The target is a NIPSNAP domain-containing protein.

Target sequence: MPFTEICIYQVKPQKVEEFETLMLEVKSFLEKQEGLLLFRFIKREYRIDMEQIKEGLPPLKINRIVKSVKYMLYWEFDTKESYGMAQKNLYNSYWKSIEKCLIVPHDKYLGEQLF

Starting minibinder sequence: MVTYYDVLKAIERITSPEQAEALMRFVREHSGDDDDEDDDVVNMEEARELLRRLREVLRRLRAQQ

The two are predicted to dock like this:
């Protein structure tokens, strides 16, 4: 089963363009890493509204003023070992640049696909 | 999506009372309240500070008329 990470970045609002440009570079870098199966980079733009959900209506965009912009990174590797190497390479090449854009340390959630 | 930084930049660009009043309405309409537990959203205290700055800008612009 693929090894999976979900990462949540909270990005300084003045760094949004810089971060998005950086992540295009990171995407290209990760595409060269052995064992990568899938990569998705998602910008949070929609709010949770339980009335909308229960009625099956389309999500509404966030309409509140925000202090940070959240992004989700989803990535899959064929093995834990290939993930570990790609993570080392990513940190060596990009972590200082990524860290400068963040309000707080990013969250990581590591797991294996169940289905 | 509008950020706190966007609002601060918008405040710096105000040149008329009408612009100040429009931004004040925007801040009131789009800020969180005590029931909003999303820590990414501008809360009531932060909104009050933005509104304070906007009232000061508005006062200065009206005095120039």
């Amino acid at each position: 089963m693929p090894f999976t990470e979900i990462c949540i970045y909270q990005v300084k609002p003045q760094k949004v363009e810089e971060f998005e440009t950086l992540m295009l570079e990171v995407k290209s870098f990760l595409e060269k890493q052995e064992g990568l199966l899938l990569f998705r980079f998602i910008k949070r733009e929609y709010r949770i509204d339980m009335e909308q959900i229960k009625e099956g209506l389309p999500p509404l965009k966030i309409n509140r003023i925000v202090k940070s912009v959240k992004y989700m990174l989803y990535w899959e590797f064929d093995t834990k070992e290939s993930y570990g190497m790609a993570q080392k390479n990513l940190y060596n090449s990009y972590w200082k640049s990524i860290e400068k854009c963040l309000i707080v340390p990013h969250d990581k959630y590591l797991g294996e696909q169940l289905f | 999506m509008v950020t706190y930084y966007d609002v601060l930049k918008a405040i710096e660009r105000i040149t008329s009372p009408e612009q100040a009043e429009a931004l004040m309405r925007f801040v009131r309409e789009h800020s969180g309240d005590d029931d909003d537990e999303d820590d990414d959203v501008v809360n009531m205290e932060e909104a009050r500070e933005l509104l304070r700055r906007l009232r000061e800008v508005l006062r200065r612009l009206r005095a120039q008329q």

All structures and effects on binding were predicted by computer, not measured.

## Round 1

Changing binder Asp33 to Pro made little difference to the calculation, so the starting design remained the reference. Neither residue at this loop position made steady contact with the target. Nearby, binder Asp34 replaced Asp36 as the salt-bridge partner of target Arg64.

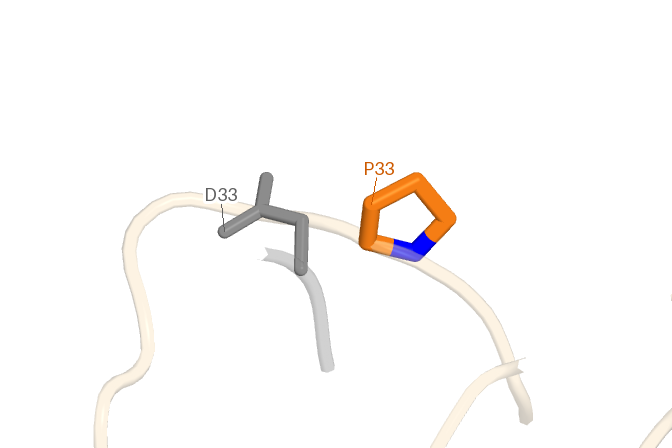
Asp33 to Pro, with the old side chain gray and the new one orange; target residues, otherwise blue, are too distant to appear. These views use one predicted model apiece and draw its polar contacts as dashes; the text goes by what most predictions agree on, which may be fewer bonds.

## Round 2

Together, His30 to Arg and Asp36 to Glu were favored by the calculation, and both entered the reference. Like histidine, Arg30 in the binder's second helix lay against target Ile65 and hydrogen-bonded to the backbones of target Asn63 and Ile65. Binder Glu36 kept the loop's salt bridge with target Arg64, while binder Asp40 gained a hydrogen bond to target Gln10. The contacts did not show which change mattered.

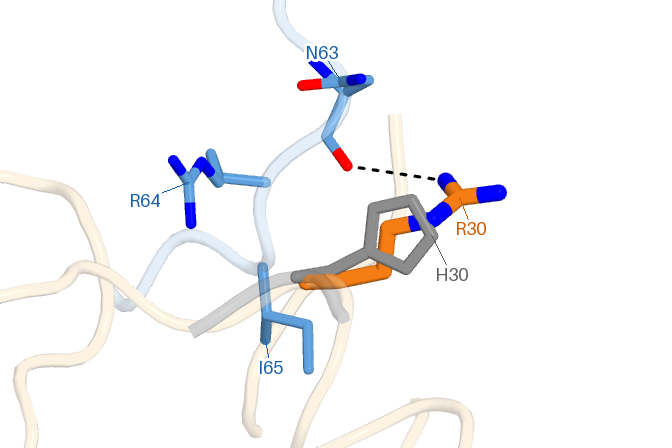
His30 to Arg, beside target Asn63, Arg64 and Ile65.

## Round 3

The calculation favored Tyr4 to Ile, which was carried forward. This first-helix position retained its backbone hydrogen bond with target Val66 and its contact with target Lys67, and now also touched target Pro13. The compact, branched side chain probably fitted this nonpolar patch better. The gain came although binder Glu36 lost its salt bridge.

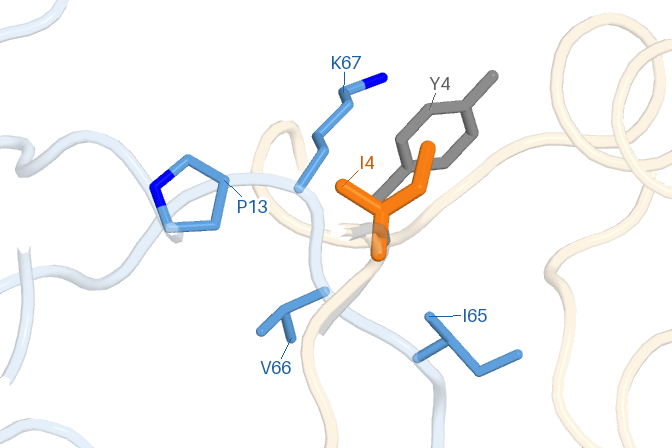
Tyr4 to Ile, among target Pro13, Ile65, Val66 and Lys67.

## Round 4

Asn43 to Tyr was neither favored nor disfavored, and was not kept. The loop asparagine had only grazed target Lys67, and tyrosine found no lasting partner, suggesting that the target offered the larger ring little to rest on.

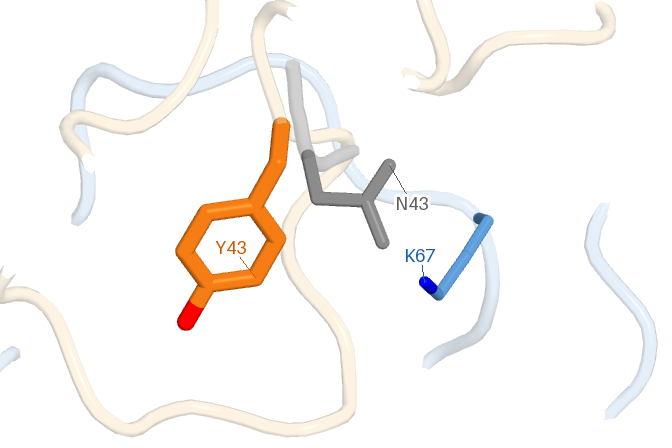
Asn43 to Tyr, near target Lys67.

## Round 5

The calculation was indifferent to Asp39 to Pro, and the reference stood. The binder loop gave up a salt bridge with target Lys70 for a glancing contact with target Lys67. Binder Glu36 regained its bridge to target Arg64, which may have compensated.

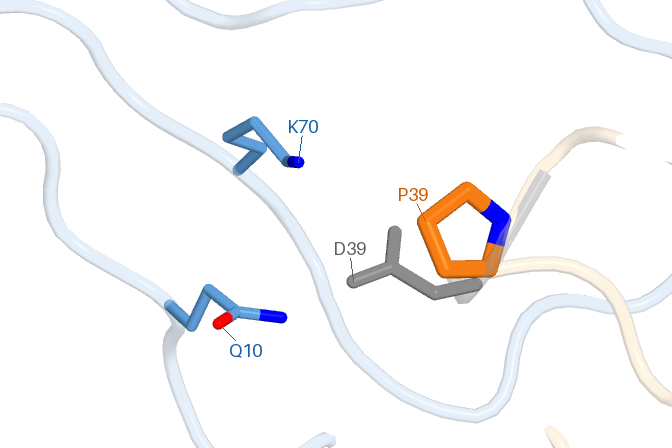
Asp39 to Pro, near target Gln10 and Lys70.

## Round 6

Asp38 to Glu with Glu46 to Lys was strongly disfavored, and both were discarded. Binder position 38 still paired with target Arg44. In the binder's third helix, however, Glu46 had packed against target Lys67 and formed a salt bridge with it, whereas Lys46 made no stable contact. Binder Asp40 also lost hydrogen bonds to target Gln10 and Ser68. Reversing a charge beside a target lysine was the likelier cause, though it was not tested alone.

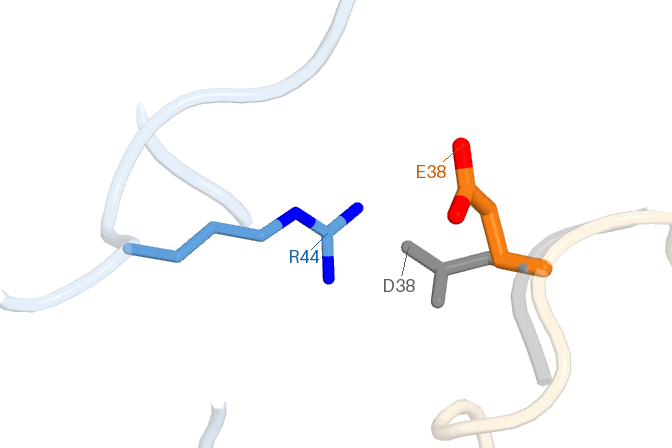
Asp38 to Glu, beside target Arg44.

## Round 7

Asp33 to Pro, tried on the current reference, was favored by the calculation and adopted. Where aspartate had made no steady contact, proline brushed target Arg64. Binder Met1 also gained packing against target Glu45, and binder Val27 against target Ile65. Proline may have stiffened the loop, but its neutral result in round 1 suggested that any benefit depended on the intervening changes.

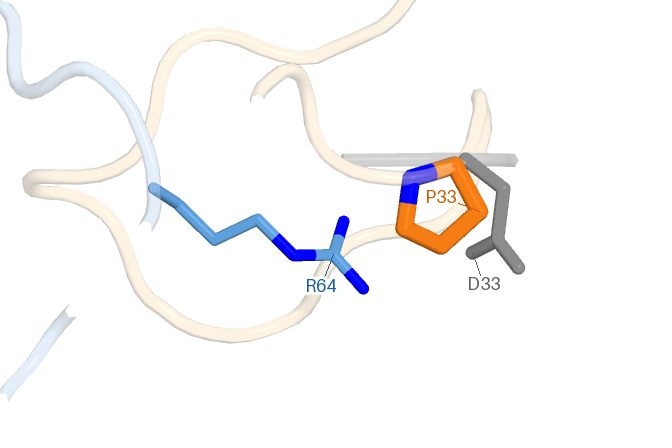
Asp33 to Pro, near target Arg64.

## Round 8

Combining Arg30 to Glu with Asp39 to Pro gave a disfavored design, which was set aside. Binder Glu30 held on to target Ile65 but lost the hydrogen bond to the backbone of target Asn63. Proline again removed a salt bridge with target Lys70. Since that change had been tolerated in round 5, position 30 seemed the more probable cause.

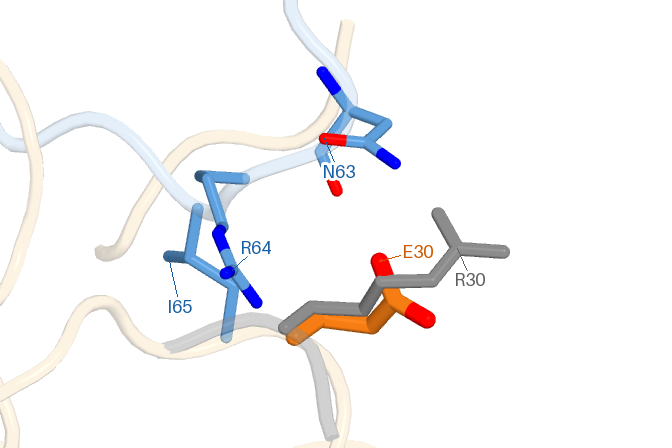
Arg30 to Glu, beside target Asn63, Arg64 and Ile65.

## Round 9

Thr3 to Val was heavily disfavored by the calculation and was dropped. Both residues packed against target Pro13 and Val66, so their own contacts did not explain the result. Elsewhere, binder Ile4 parted from target Pro13, and the packing gained by binder Met1 and Val27 disappeared. A threonine just before a helix can cap it with its hydroxyl, which valine lacks, so the change may have unsettled the first helix.

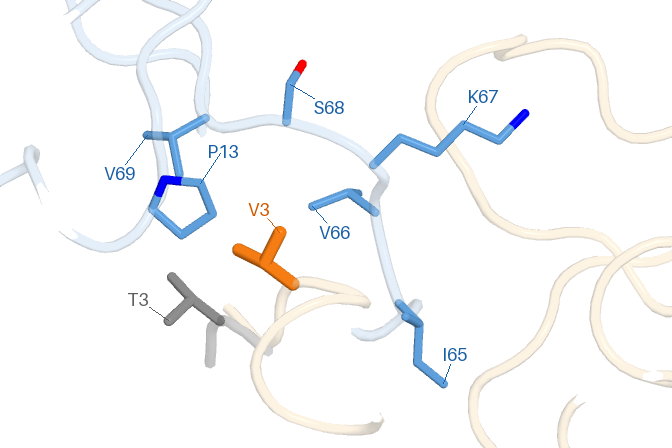
Thr3 to Val, with target Pro13 and Ile65 through Val69.

## Round 10

Tyr5 to Gln and Ser31 to Asn were strongly disfavored as a pair, leaving the reference unchanged. Binder Gln5 still touched target Pro13 and Gln14, though without an aromatic face. Binder Asn31 only skimmed target Arg64, to which the serine's backbone had hydrogen-bonded. Neighboring binder Arg30 lost its hydrogen bonds to target Asn63 and Ile65 while gaining one to Arg64. Either change, or both, could have been responsible.

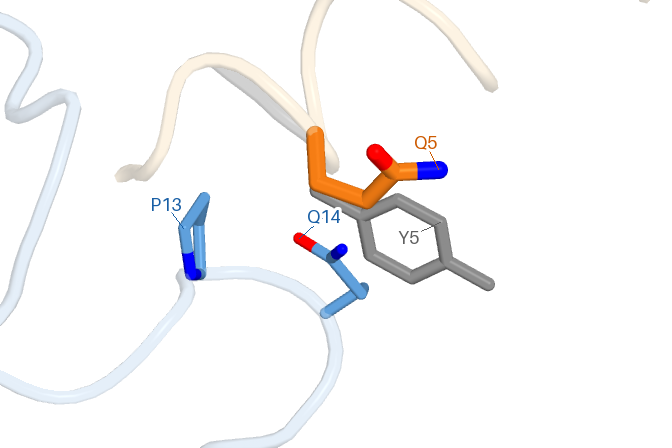
Tyr5 to Gln, beside target Pro13 and Gln14.

## Round 11

The calculation disfavored returning Glu36 to Asp, so glutamate stayed. Aspartate formed a salt bridge with target Arg64, whereas glutamate had no steady partner in the reference. The contacts therefore left the result unexplained: an extra salt bridge did not guarantee better predicted binding.

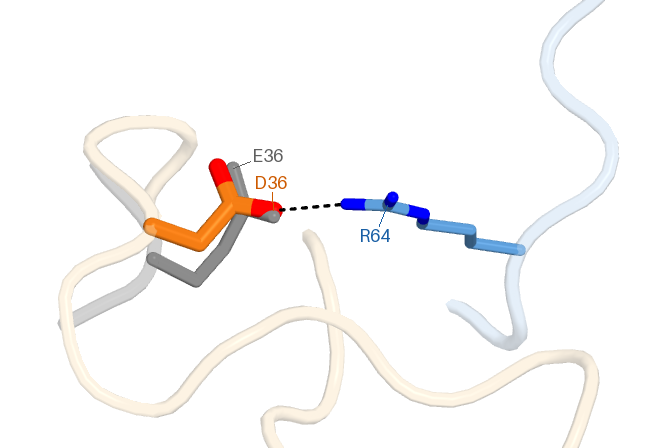
Glu36 to Asp, near target Arg64.

## Round 12

Glu46 to Asp came out about level with the reference and was not adopted. The shorter acid preserved both the packing and the salt bridge with target Lys67. Read alongside round 6, this suggested that charge mattered more here than length.

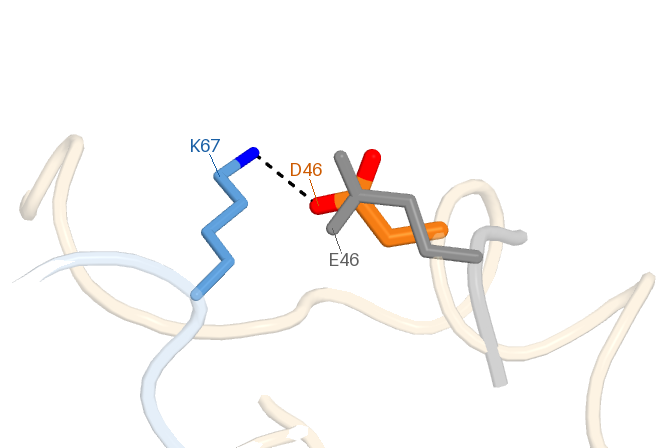
Glu46 to Asp, beside target Lys67.

## Round 13

On its own, Arg30 to Glu was disfavored by the calculation, and arginine was retained. As in round 8, the hydrogen bond to target Asn63 vanished, and binder Met1 and Val27 lost touch with target Glu45 and Ile65, respectively. Histidine and arginine can both donate a hydrogen bond to a backbone carbonyl, and glutamate's inability to do so plausibly explained the decline.

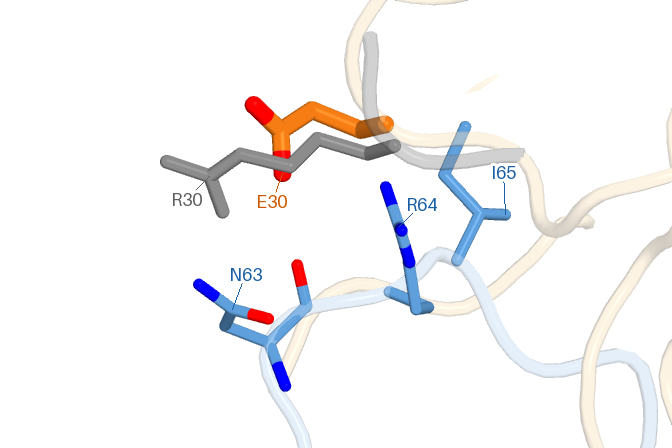
Arg30 to Glu, with target Asn63, Arg64 and Ile65.

## Round 14

Ser31 to Glu proved disfavored and was not kept. Its backbone hydrogen bond to target Arg64 survived, but binder Arg30 lost its backbone pairing with target Ile65, and binder Val42 drew away from target Val66 and Lys67. The larger side chain may have shifted the loop, outweighing any attraction to the target arginine.

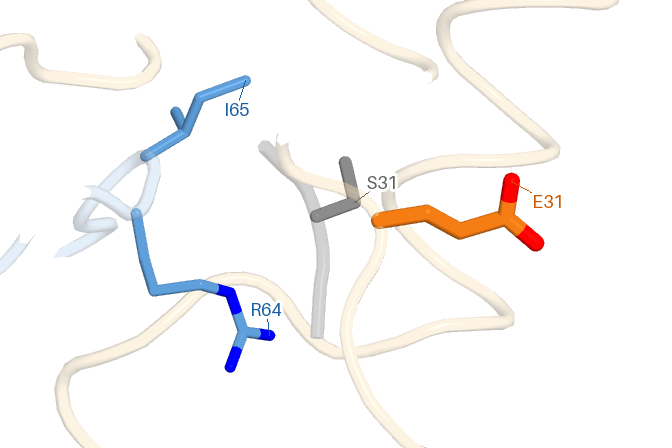
Ser31 to Glu, beside target Arg64 and Ile65.

## Round 15

Val2 to Thr plus Gly32 to Arg was disfavored, and neither was carried forward. Binder position 2 kept its backbone hydrogen bond with target Val66. Where glycine had lightly touched target Arg64, arginine pressed a like charge against it. Despite new contacts elsewhere, binder Arg30 and Ser31 lost their backbone bonds to target Ile65 and Arg64, respectively. Repulsion or lost loop flexibility was plausible, but the two changes were not separated.

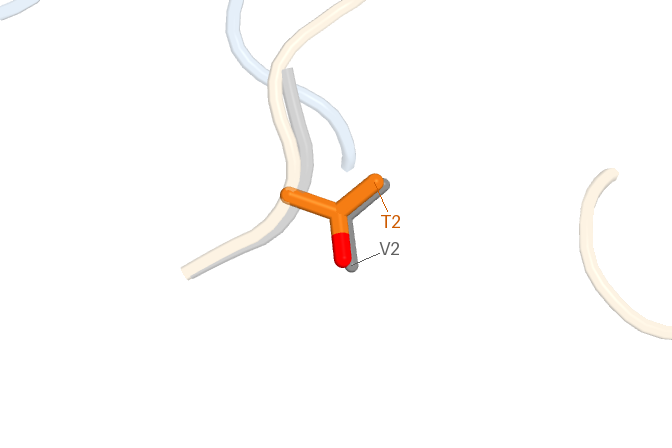
Val2 to Thr, with no target residue near enough to be drawn.

## Round 16

Ile4 to Tyr with Val27 to Leu was strongly disfavored by the calculation, and the reference held. Binder Tyr4 kept the backbone bond to target Val66 but lost the packing against target Pro13 and Lys67. In the binder's second helix, Leu27 scarcely met target Ile65, against which valine had rested. Binder Arg30 and Ser31 again lost backbone bonds. Round 3 suggested that tyrosine contributed, while leucine's share remained unknown.

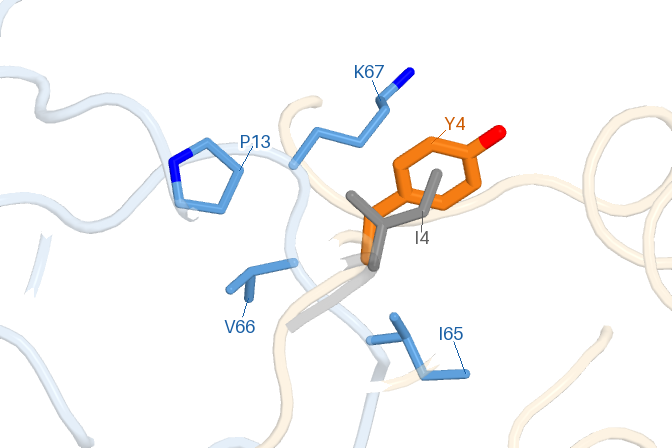
Ile4 to Tyr, among target Pro13, Ile65, Val66 and Lys67.

## The resulting design

The best design, reached in round 7, carried Tyr4 to Ile, His30 to Arg, Asp33 to Pro and Asp36 to Glu. It was strongly favored over the start, and its interface was predicted with confidence.

Final sequence: MVTIYDVLKAIERITSPEQAEALMRFVRERSGPDDEEDDDVVNMEEARELLRRLREVLRRLRAQQ

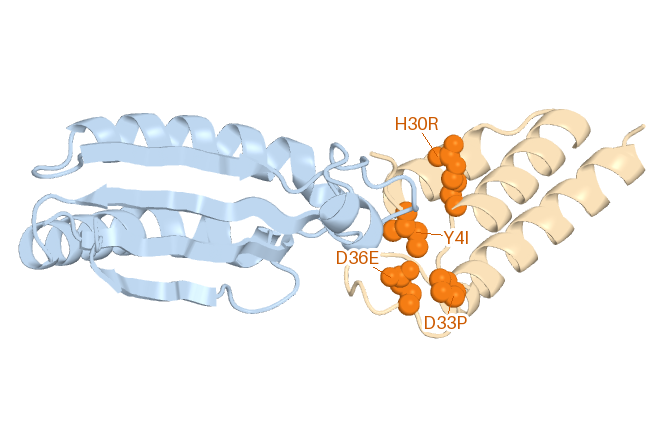
The final complex, with the target pale blue, the binder pale orange and the changed side chains as orange spheres.

The predictions favored a binder that gripped the target loop from Asn63 to Ser68 through backbone hydrogen bonds, notably from binder positions 2, 4, 30, 31 and 40 to 42. Around these, binder Val7, Phe26, Val27 and Val42 made a nonpolar seat for target Ile65, while binder Thr3, Ile4 and Tyr5 covered target Pro13. Acids at binder positions 38 to 40 and 46 met target Arg44, Lys70 and Lys67, although the one at 39 was dispensable.

On the binder, the preferred choices were threonine at 3, isoleucine at 4, a hydrogen-bond donor such as arginine at 30, small residues at 31 and probably 32, proline at 33 in this background, glutamate at 36 and either acid at 46. The predictions argued against valine at 3, glutamate at 30 or 31 and, from paired changes only, positive charge at 32 or 46.